The starting design was an 80-residue minibinder that rested two of its helices against a bacterial phosphoserine phosphatase.

Target sequence: MRHTQNSAPPARSLLVSDFDGTMTREDFYQLTIKNLLPADVPDYWVDYRAGRITHFQALQAYFAAIRADESTVRAIVERMQLDPKIATGVRNLDRAGWDVMITSAGCAWYIRILLAEAGVDVPVFANPGRFEEGRGLLMEPPAPGPFFSPTLGVDKAAVVRQGLLDHRLVAFAGDGFPDLDAARLVPESLRFARADLAQALTGEGLRFQPFNCWSEIARALCDLDRTESARAGATESSS

Starting binder: MTKKERLSEKELMAELYVELEKLIKDPSLNKKEFKKEVKKILKDFGYTPEEIEKYGELYSESAWQNAIWHRKIMRRLGLR

Computed backbone of the complex, before any changes:
């Protein structure tokens, strides 16, 4: 069946965004290590860096070691500091022709808490989990599918590759080493990075757009569409 | 012999995805119906009642994200 029979609207663009440290100021796992773990919990990051366990397994182990009650853990989730302008940013992006989706190697449990509080409803590809008093945050891999990663749970590069097949433009935003493969797939003007990701990209000689908070990304993409509209308007006036 | 008893974990996940993809692409299912269908697939594959309850919740949660994303893409492309 042809897809052009009714003068299809202009193709939309996609922002694929990491969550921890990208849409929030802090990572949940770092706050967990600092505030929520019993003293005798191993440094699973040592095992991960040595190649003995995967990134997913390290996070799963840290989250399952939490013994604080749910209200205490939820207070720590709030300390991640979701960008207070996120709802406005998502709405402005939608008006400018940008869909937003989240890809995360973390847990959907805390992501959905923060998004619900902000009134933001976007697709979230992350590791499912549930909190159980006395047993911590029990994170599991997502259902099998094309975006599954055996080491992260979610293959962010696979999501970006699919986005590139289905959208006019794809932008990517991230802050950590797990974002590197995804970040490589988008052009410099649509590659937003901070922290470890920015350092890794610099080390490879790849340029990117720095940011301090997520709403700057939303503004930059909306400004890009405004610039394109002005350019298109000038072209039409001269023809 | 059920698929869960017969297949390796890798093979089981691949065949499970084939069935889940059918649900992901079915625009007629609401979230509650989607979860019910996921649990039915797990039962047919030979998961125990305890496993169906656990993985039925977890897998429907993540697969539903694929479903709503698929619906959004199809709607944007005019394929309803």
């Amino acid at each position: 069946m042809r897809h052009t029979q009714n003068s299809a609207p202009p193709a939309r663009s996609l922002l694929v965004s990491d969550f921890d440290g990208t849409m929030t100021r802090e990572d949940f796992y770092q706050l967990t290590i600092k505030n929520l773990l019993p003293a005798d919990v191993p440094d699973y990051w040592v095992d991960y860096r040595a190649g003995r366990i995967t990134h997913f397994q390290a996070l799963q182990a840290y989250f399952a070691a939490i013994r604080a009650d749910e209200s205490t853990v939820r207070a720590i989730v709030e300390r991640m500091q979701l960008d207070p302008k996120i709802a406005t940013g998502v709405r402005n992006l939608d008006r400018a022709g940008w869909d937003v989706m989240i890809t995360s190697a973390g847990c959907a449990w805390y992501i959905r808490i923060l998004l619900a509080e902000a009134g933001v409803d976007v697709p979230v590809f992350a590791n499912p989990g549930r909190f159980e008093e006395g047993r911590g945050l029990l994170m599991e891999p997502p259902a099998p599918g094309p975006f599954f990663s055996p080491t992260l749970g979610v293959d962010k590069a696979a999501v970006v590759r699919q986005g590139l097949l289905d959208h006019r433009l794809v932008a990517f935003a991230g802050d950590g080493f797990p974002d590197l493969d995804a970040a490589r797939l988008v052009p410099e003007s649509l590659r937003f990075a901070r922290a470890d990701l920015a350092q890794a990209l610099t080390g490879e000689g790849l340029r990117f757009q720095p940011f301090n908070c997520w709403s700057e990304i939303a503004r930059a993409l909306c400004d890009l569409d405004r610039t394109e509209s002005a350019r298109a308007g000038a072209t039409e006036s001269s023809s | 012999m059920t698929k869960k008893e017969r297949l390796s974990e890798k093979e089981l996940m691949a065949e499970l995805y084939v069935e889940l993809e059918k649900l992901i692409k079915d625009p007629s299912l609401n979230k509650k119906e989607f979860k019910k269908e996921v649990k039915k697939i797990l039962k047919d594959f030979g998961y125990t009642p305890e496993e169906i309850e656990k993985y039925g919740e977890l897998y429907s949660e993540s697969a539903w994200q694929n479903a709503i994303w698929h619906r959004k893409i199809m709607r944007r492309l005019g394929l309803r």

Helix 1 of the binder gathered M13, L16, Y17 and L20 around target P144, part of a proline-rich loop. Helix 3 made the longer contact, running from target E140 and R112, past F125, to R12 and D166. All structures and changes in binding described here were predicted by a computational model, and none was measured. Each mutant was made from, and compared with, the current lead, the best design up to that point.

## Mutant 1: L58N + W69Q

Binder L58 lay against target P128, G129 and E140, while W69 touched target L14, D99, M101, P123, F125 and H167. With amides at both positions, predicted binding was much weaker. The mutant could not be placed reliably on the target; losing so much nonpolar surface was a plausible cause.

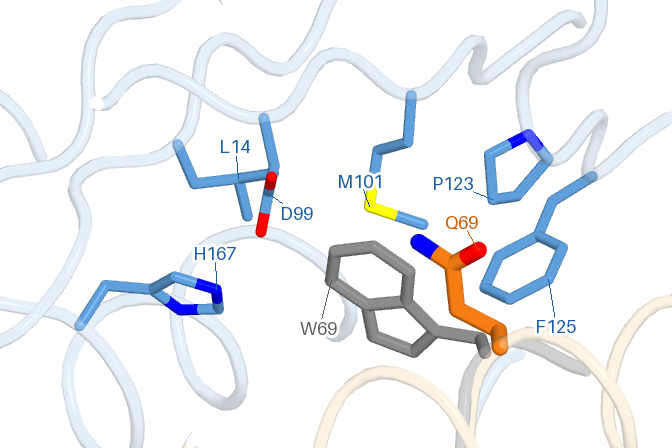
W69Q is overlaid on the earlier pose, with the old side chain gray, the new one orange, and target residues including L14, M101 and F125 blue. Here and below, any dashes link polar atoms that lie close in one sampled model; the description keeps to bonds found in a majority of the models.

## Mutant 2: L20F + L58T

Binder L20 touched target P144, and L58 met target P128, G129 and E140. Predicted affinity increased, and this mutant became the current lead. F20 reached target A143 as well as P144, while T58 kept P128 and E140 but let go of G129. The aromatic ring may have covered the loop better, although either substitution could have supplied the gain.

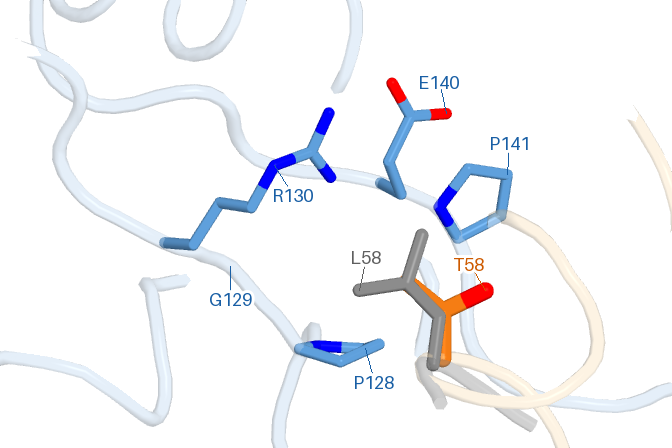
L58T is shown beside target P128, G129 and E140.

## Mutant 3: I73H + R76Y

Near the end of helix 3, I73 touched target D166, and R76 formed a salt bridge with target D99 while lying close to the target's positively charged R12. The pair was expected to reduce affinity. H73 still met D166, but Y76 only grazed R12, and binder W69 lost target P123. Giving up the salt bridge may have cost more than these side chains returned.

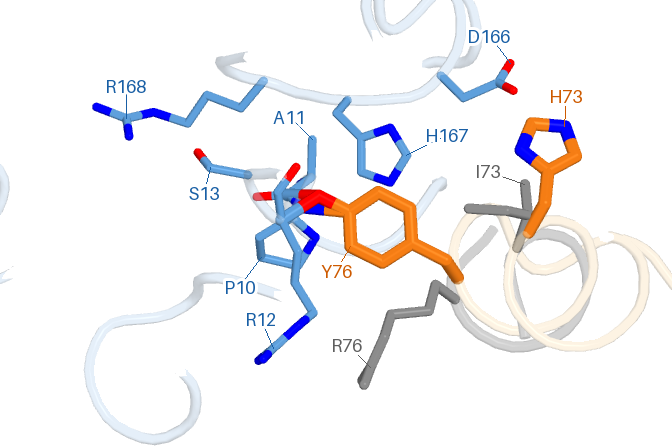
I73H and R76Y appear with target R12, D166 and H167.

## Mutant 4: T58N + N66G

Binder T58 rested on target P128 and E140, whereas N66 just brushed target F125 and F147. Predicted affinity decreased sharply. N58 kept the same partners and G66 remained marginally in touch with F125, so the contacts explained little. Glycine and, to a lesser degree, asparagine are poor helix formers, and they may have destabilized helix 3.

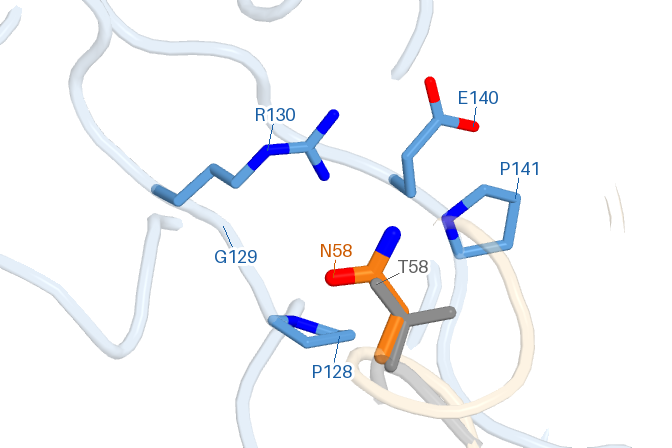
T58N is drawn next to target P128, G129 and E140.

## Mutant 5: N66M + W69I

Binder N66 sat at the edge of target F125 and F147, and W69, a turn away, covered target L14, M101, P123, F125 and H167. Predicted binding was weaker.

The binder shifted, bringing M66 against target F125, G145, F147 and F148, and I69 against M101, F125, F147, V159 and Q162. Binder I24 gained target P146, but K72 and R76 lost their salt bridges to target D99. The new packing apparently did not repay what was lost.

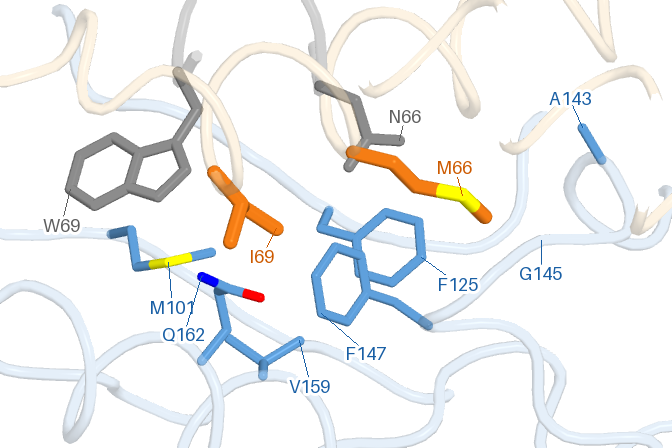
N66M and W69I are shown among target M101, F125, F147 and V159.

## Mutant 6: K54A + L77M

Binder K54 made a salt bridge with target E140, while L77 had no consistent partner on the target. These substitutions were expected to reduce affinity greatly, and no dependable binding arrangement emerged. Removal of the charge pair was the simplest explanation, though an effect of M77 could not be excluded.

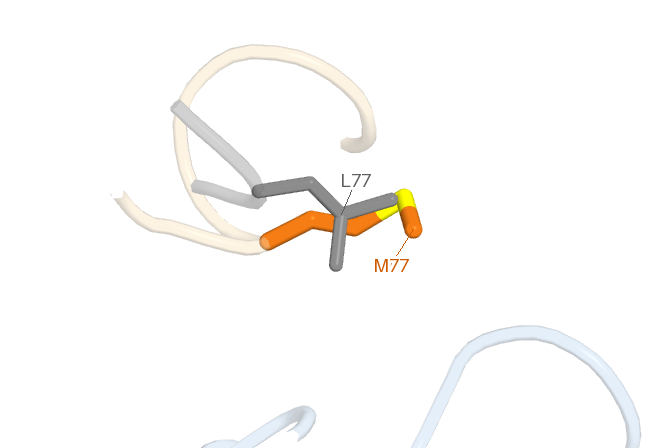
L77M is shown with no target residue near enough to draw.

## Mutant 7: E61K + A63L

Binder E61 paired with the charge of target R112 and touched P128; A63 only skimmed target A143. Predicted binding was far weaker, and the binder's position became uncertain. Lysine would put a positive charge beside R112, probably turning attraction into repulsion, and the larger leucine might also have crowded the loop.

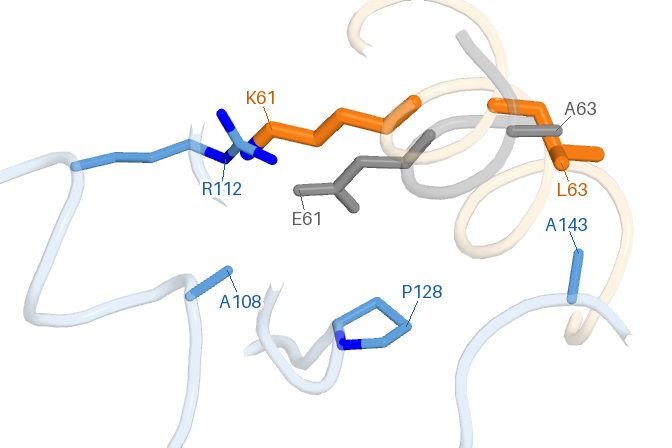
E61K and A63L are superimposed on the earlier pose near target R112, P128 and A143.

## Mutant 8: E61Y + W69Y

Tyrosine replaced both E61, the partner of target R112, and W69, which lay on the patch around target M101 and F125. A large decrease in predicted affinity followed.

Y61 touched target A108 and R112 and hydrogen-bonded to the V124 backbone. Y69 kept target M101 and H167 and hydrogen-bonded to D166, but lost L14, P123 and F125. The salt bridges from binder positions 61 and 72 also disappeared. The added hydrogen bonds seemed a poor exchange for charge pairing and broad nonpolar contact.

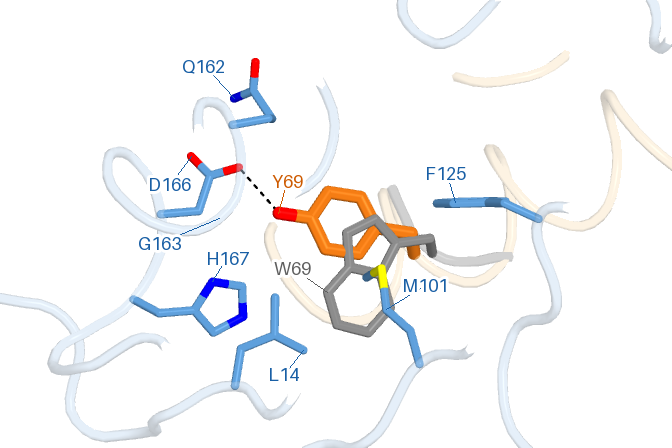
W69Y appears with target M101, F125, D166 and H167.

## Mutant 9: M13F + E61Y

Binder M13 leaned on target P144, and E61 engaged target R112 and P128. Predicted affinity decreased steeply, with no trustworthy structure of the complex to inspect. Since W69 was retained this time, suspicion fell on the missing salt bridge, although F13 could have contributed.

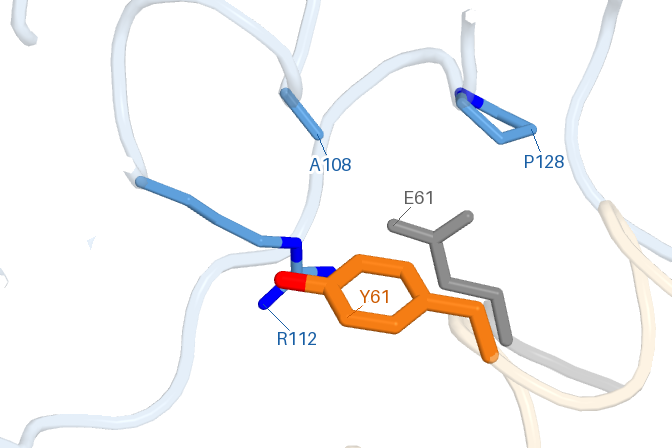
E61Y is laid onto the earlier pose beside target A108, R112 and P128.

## Mutant 10: M13H + N66M

Binder M13 contacted target P144, while N66 made only glancing contact with target F125 and F147. Together the substitutions were expected to enhance affinity, and both were carried forward in the current lead.

H13 stayed on P144, and M66 settled against target F125, P146 and F147, although binder W69 lost target P123 and K72 lost its bridge to target D99. A flexible, nonpolar methionine probably suited the two aromatic rings better than asparagine had. Its effect was not isolated, but the result hinted that W69I had been the liability in mutant 5.

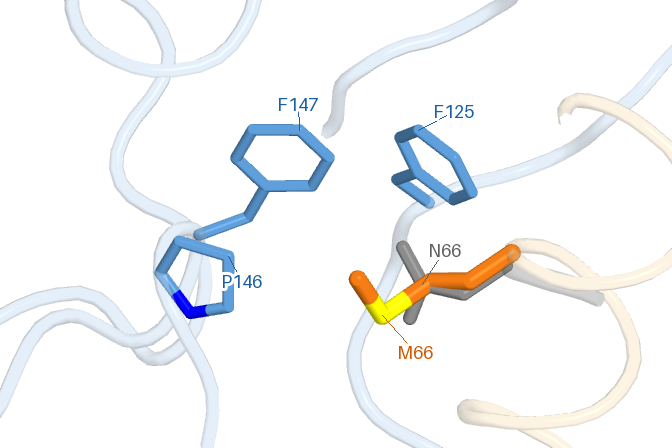
N66M is shown with target F125, P146 and F147.

## Mutant 11: E21A + E61K

Binder E21 had no lasting contact with the target, whereas E61 still bridged to target R112 and touched P128. Predicted binding was much weaker, and the complex could not be modelled with confidence. Because position 21 lay outside the interface, charge reversal beside R112 was the likelier cause, in agreement with mutant 7.

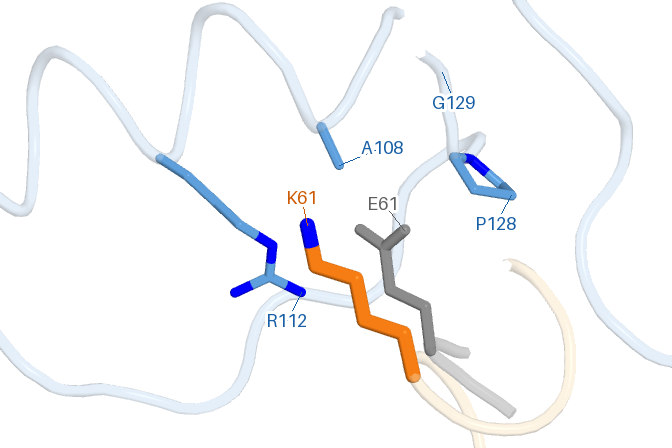
E61K is overlaid on the earlier pose with target A108, R112, P128 and G129.

## Mutant 12: R76N + L77K

Binder R76 formed salt bridges with target D94 and D99 but also pressed against the like-charged target R12. L77 had no regular target contact. Predicted binding was stronger, making this mutant the current lead.

Neutral N76 gave up the bridges and stayed against R12, while K77 formed a new salt bridge with target D166. Binder W69 picked up target P123 and V159, and M66 lost target P146. Relieving repulsion while supplying a replacement charge pair may have distinguished this mutant from mutant 3.

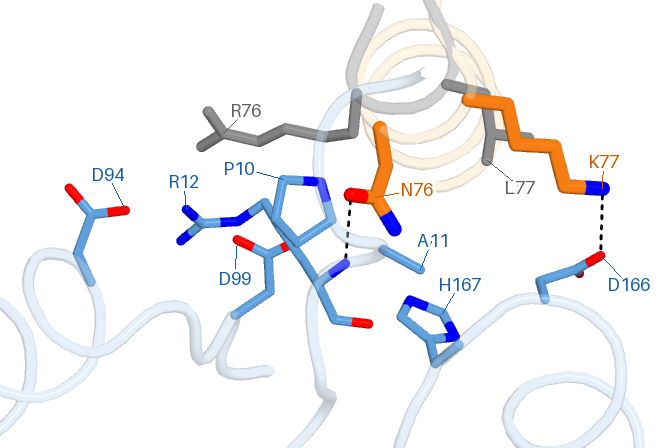
R76N and L77K are drawn with target R12, D94, D99 and D166.

## Mutant 13: L16F + K72E

Binder L16 touched target P144, and K72 now lay against target P123. Predicted affinity decreased markedly. F16 kept P144, but neighbouring Y17 lost it, and E72 found no steady partner. These modest contact changes did not fully explain the drop. Crowding in helix 1, or an acid placed near target D99, might have been responsible.

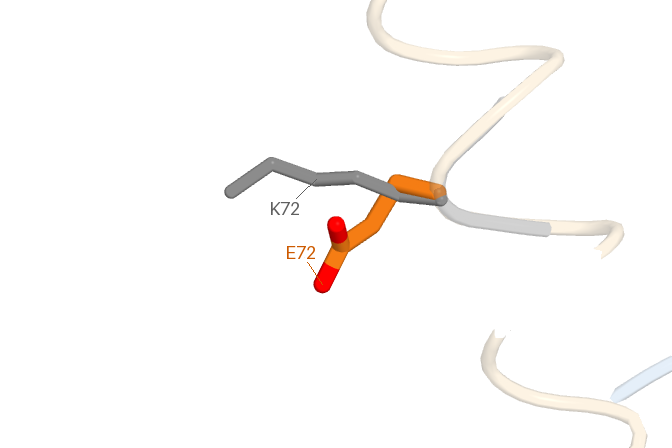
K72E is shown with the old binder laid onto the new pose and no target residue close enough to draw.

## Mutant 14: T58I + W69I

Binder T58 met target P128 and E140. W69 by now spanned target L14, M101, P123, F125, F147, V159, Q162, G163 and H167. The two isoleucines were expected to reduce affinity.

I58 kept the same partners, but I69 no longer reached L14, P123, G163 or H167. The binder moved, and although M66 gained target G145, I73 came away from target D166 and H167. As in mutant 5, isoleucine appeared too small to hold the tryptophan's place.

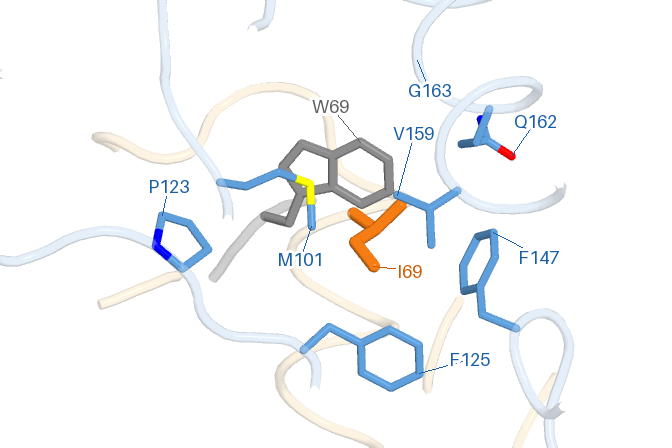
W69I appears among target M101, F125, F147, V159 and Q162.

## Mutant 15: Y59E + Q65L

Binder Y59 lay along target P142, A143 and P144. Q65 touched target V124 and F125 and hydrogen-bonded to the V124 backbone. Predicted binding was far weaker, and no reliable placement was found. Leucine's side chain cannot make that hydrogen bond, and glutamate is a poor match for proline rings, so either substitution could have done the damage.

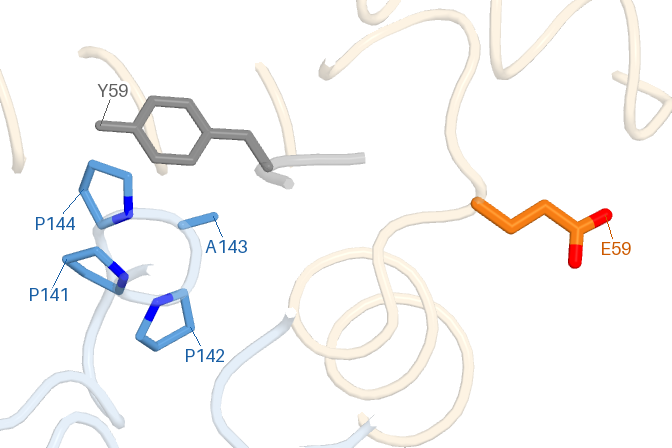
Y59E is superimposed on the earlier pose beside target P141, P142, A143 and P144.

## Mutant 16: T58L + S62A

Binder T58, against target P128 and E140, reverted to leucine. S62 touched target P142 and hydrogen-bonded to the backbone of A143. Predicted affinity decreased greatly.

L58 kept its neighbours, and A62 touched P142 and A143 without the hydrogen bond. Binder N76 gained a hydrogen bond to the target D166 backbone, but E61, W69 and I73 each lost some packing. The serine hydroxyl may have helped to position the helix, although the reversion could also have mattered.

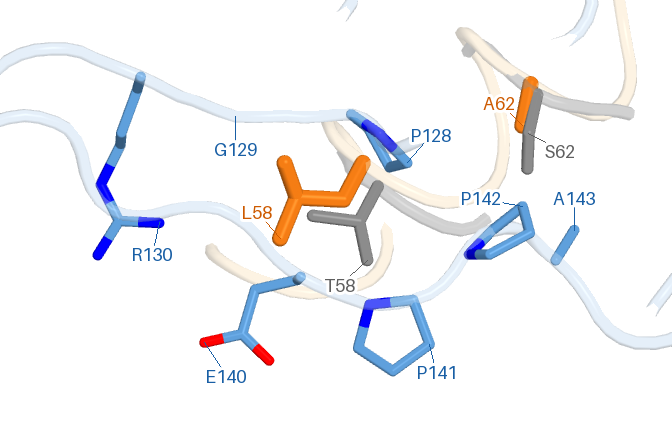
T58L and S62A are shown with target P128, E140, P142 and A143.

## Mutant 17: T58S + Q65K

Binder T58 contacted target P128 and E140, while Q65 lay against target F125 and bonded to the V124 backbone. This pair was expected to reduce affinity substantially, and the binder's placement was left unresolved. Lysine may have failed to reproduce glutamine's hydrogen bond, while serine offered less surface for packing.

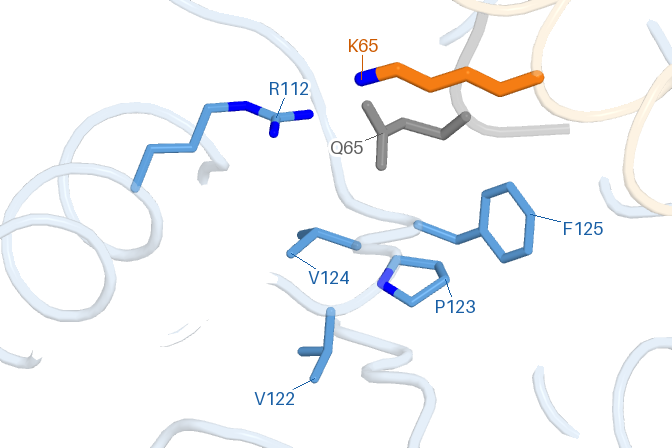
Q65K is drawn near target R112, P123, V124 and F125.

## What the predictions favored

The best design was mutant 12, which carried M13H + L20F + L58T + N66M + R76N + L77K. Its predicted binding was much stronger than that of the starting design, and its interface was modelled with confidence.

Final binder: MTKKERLSEKELHAELYVEFEKLIKDPSLNKKEFKKEVKKILKDFGYTPEEIEKYGETYSESAWQMAIWHRKIMRNKGLR

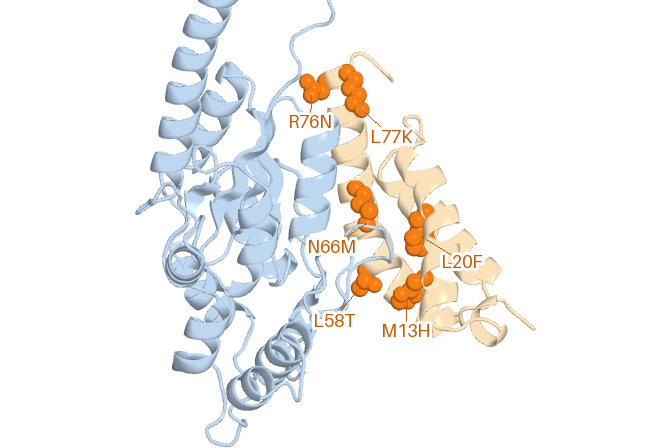
The final complex is shown with the target pale blue, the binder pale orange, and side chains that differ from the start as orange spheres.

Because substitutions came in pairs, the preferences of single positions remained inferences. The predictions favored a nonpolar centre on helix 3, with tryptophan at 69 and methionine at 66 covering the region of target F125 and F147. Binder H13, L16, Y17, F20 and Y59 surrounded the target's P144 loop, mostly with rings, and threonine served at 58. Serine at 62 and glutamine at 65 supplied hydrogen bonds to the target backbone.

Complementary charges were favored around this centre: binder K54 with target E140, binder E61 with target R112, and binder K77 with target D166, along with a neutral N76 beside target R12. The predictions argued against shrinking W69, removing the acid at 61 or the base at 54, placing an acid at 59 or 72, putting glycine at 66, and giving up the hydrogen-bonding side chains at 62 and 65.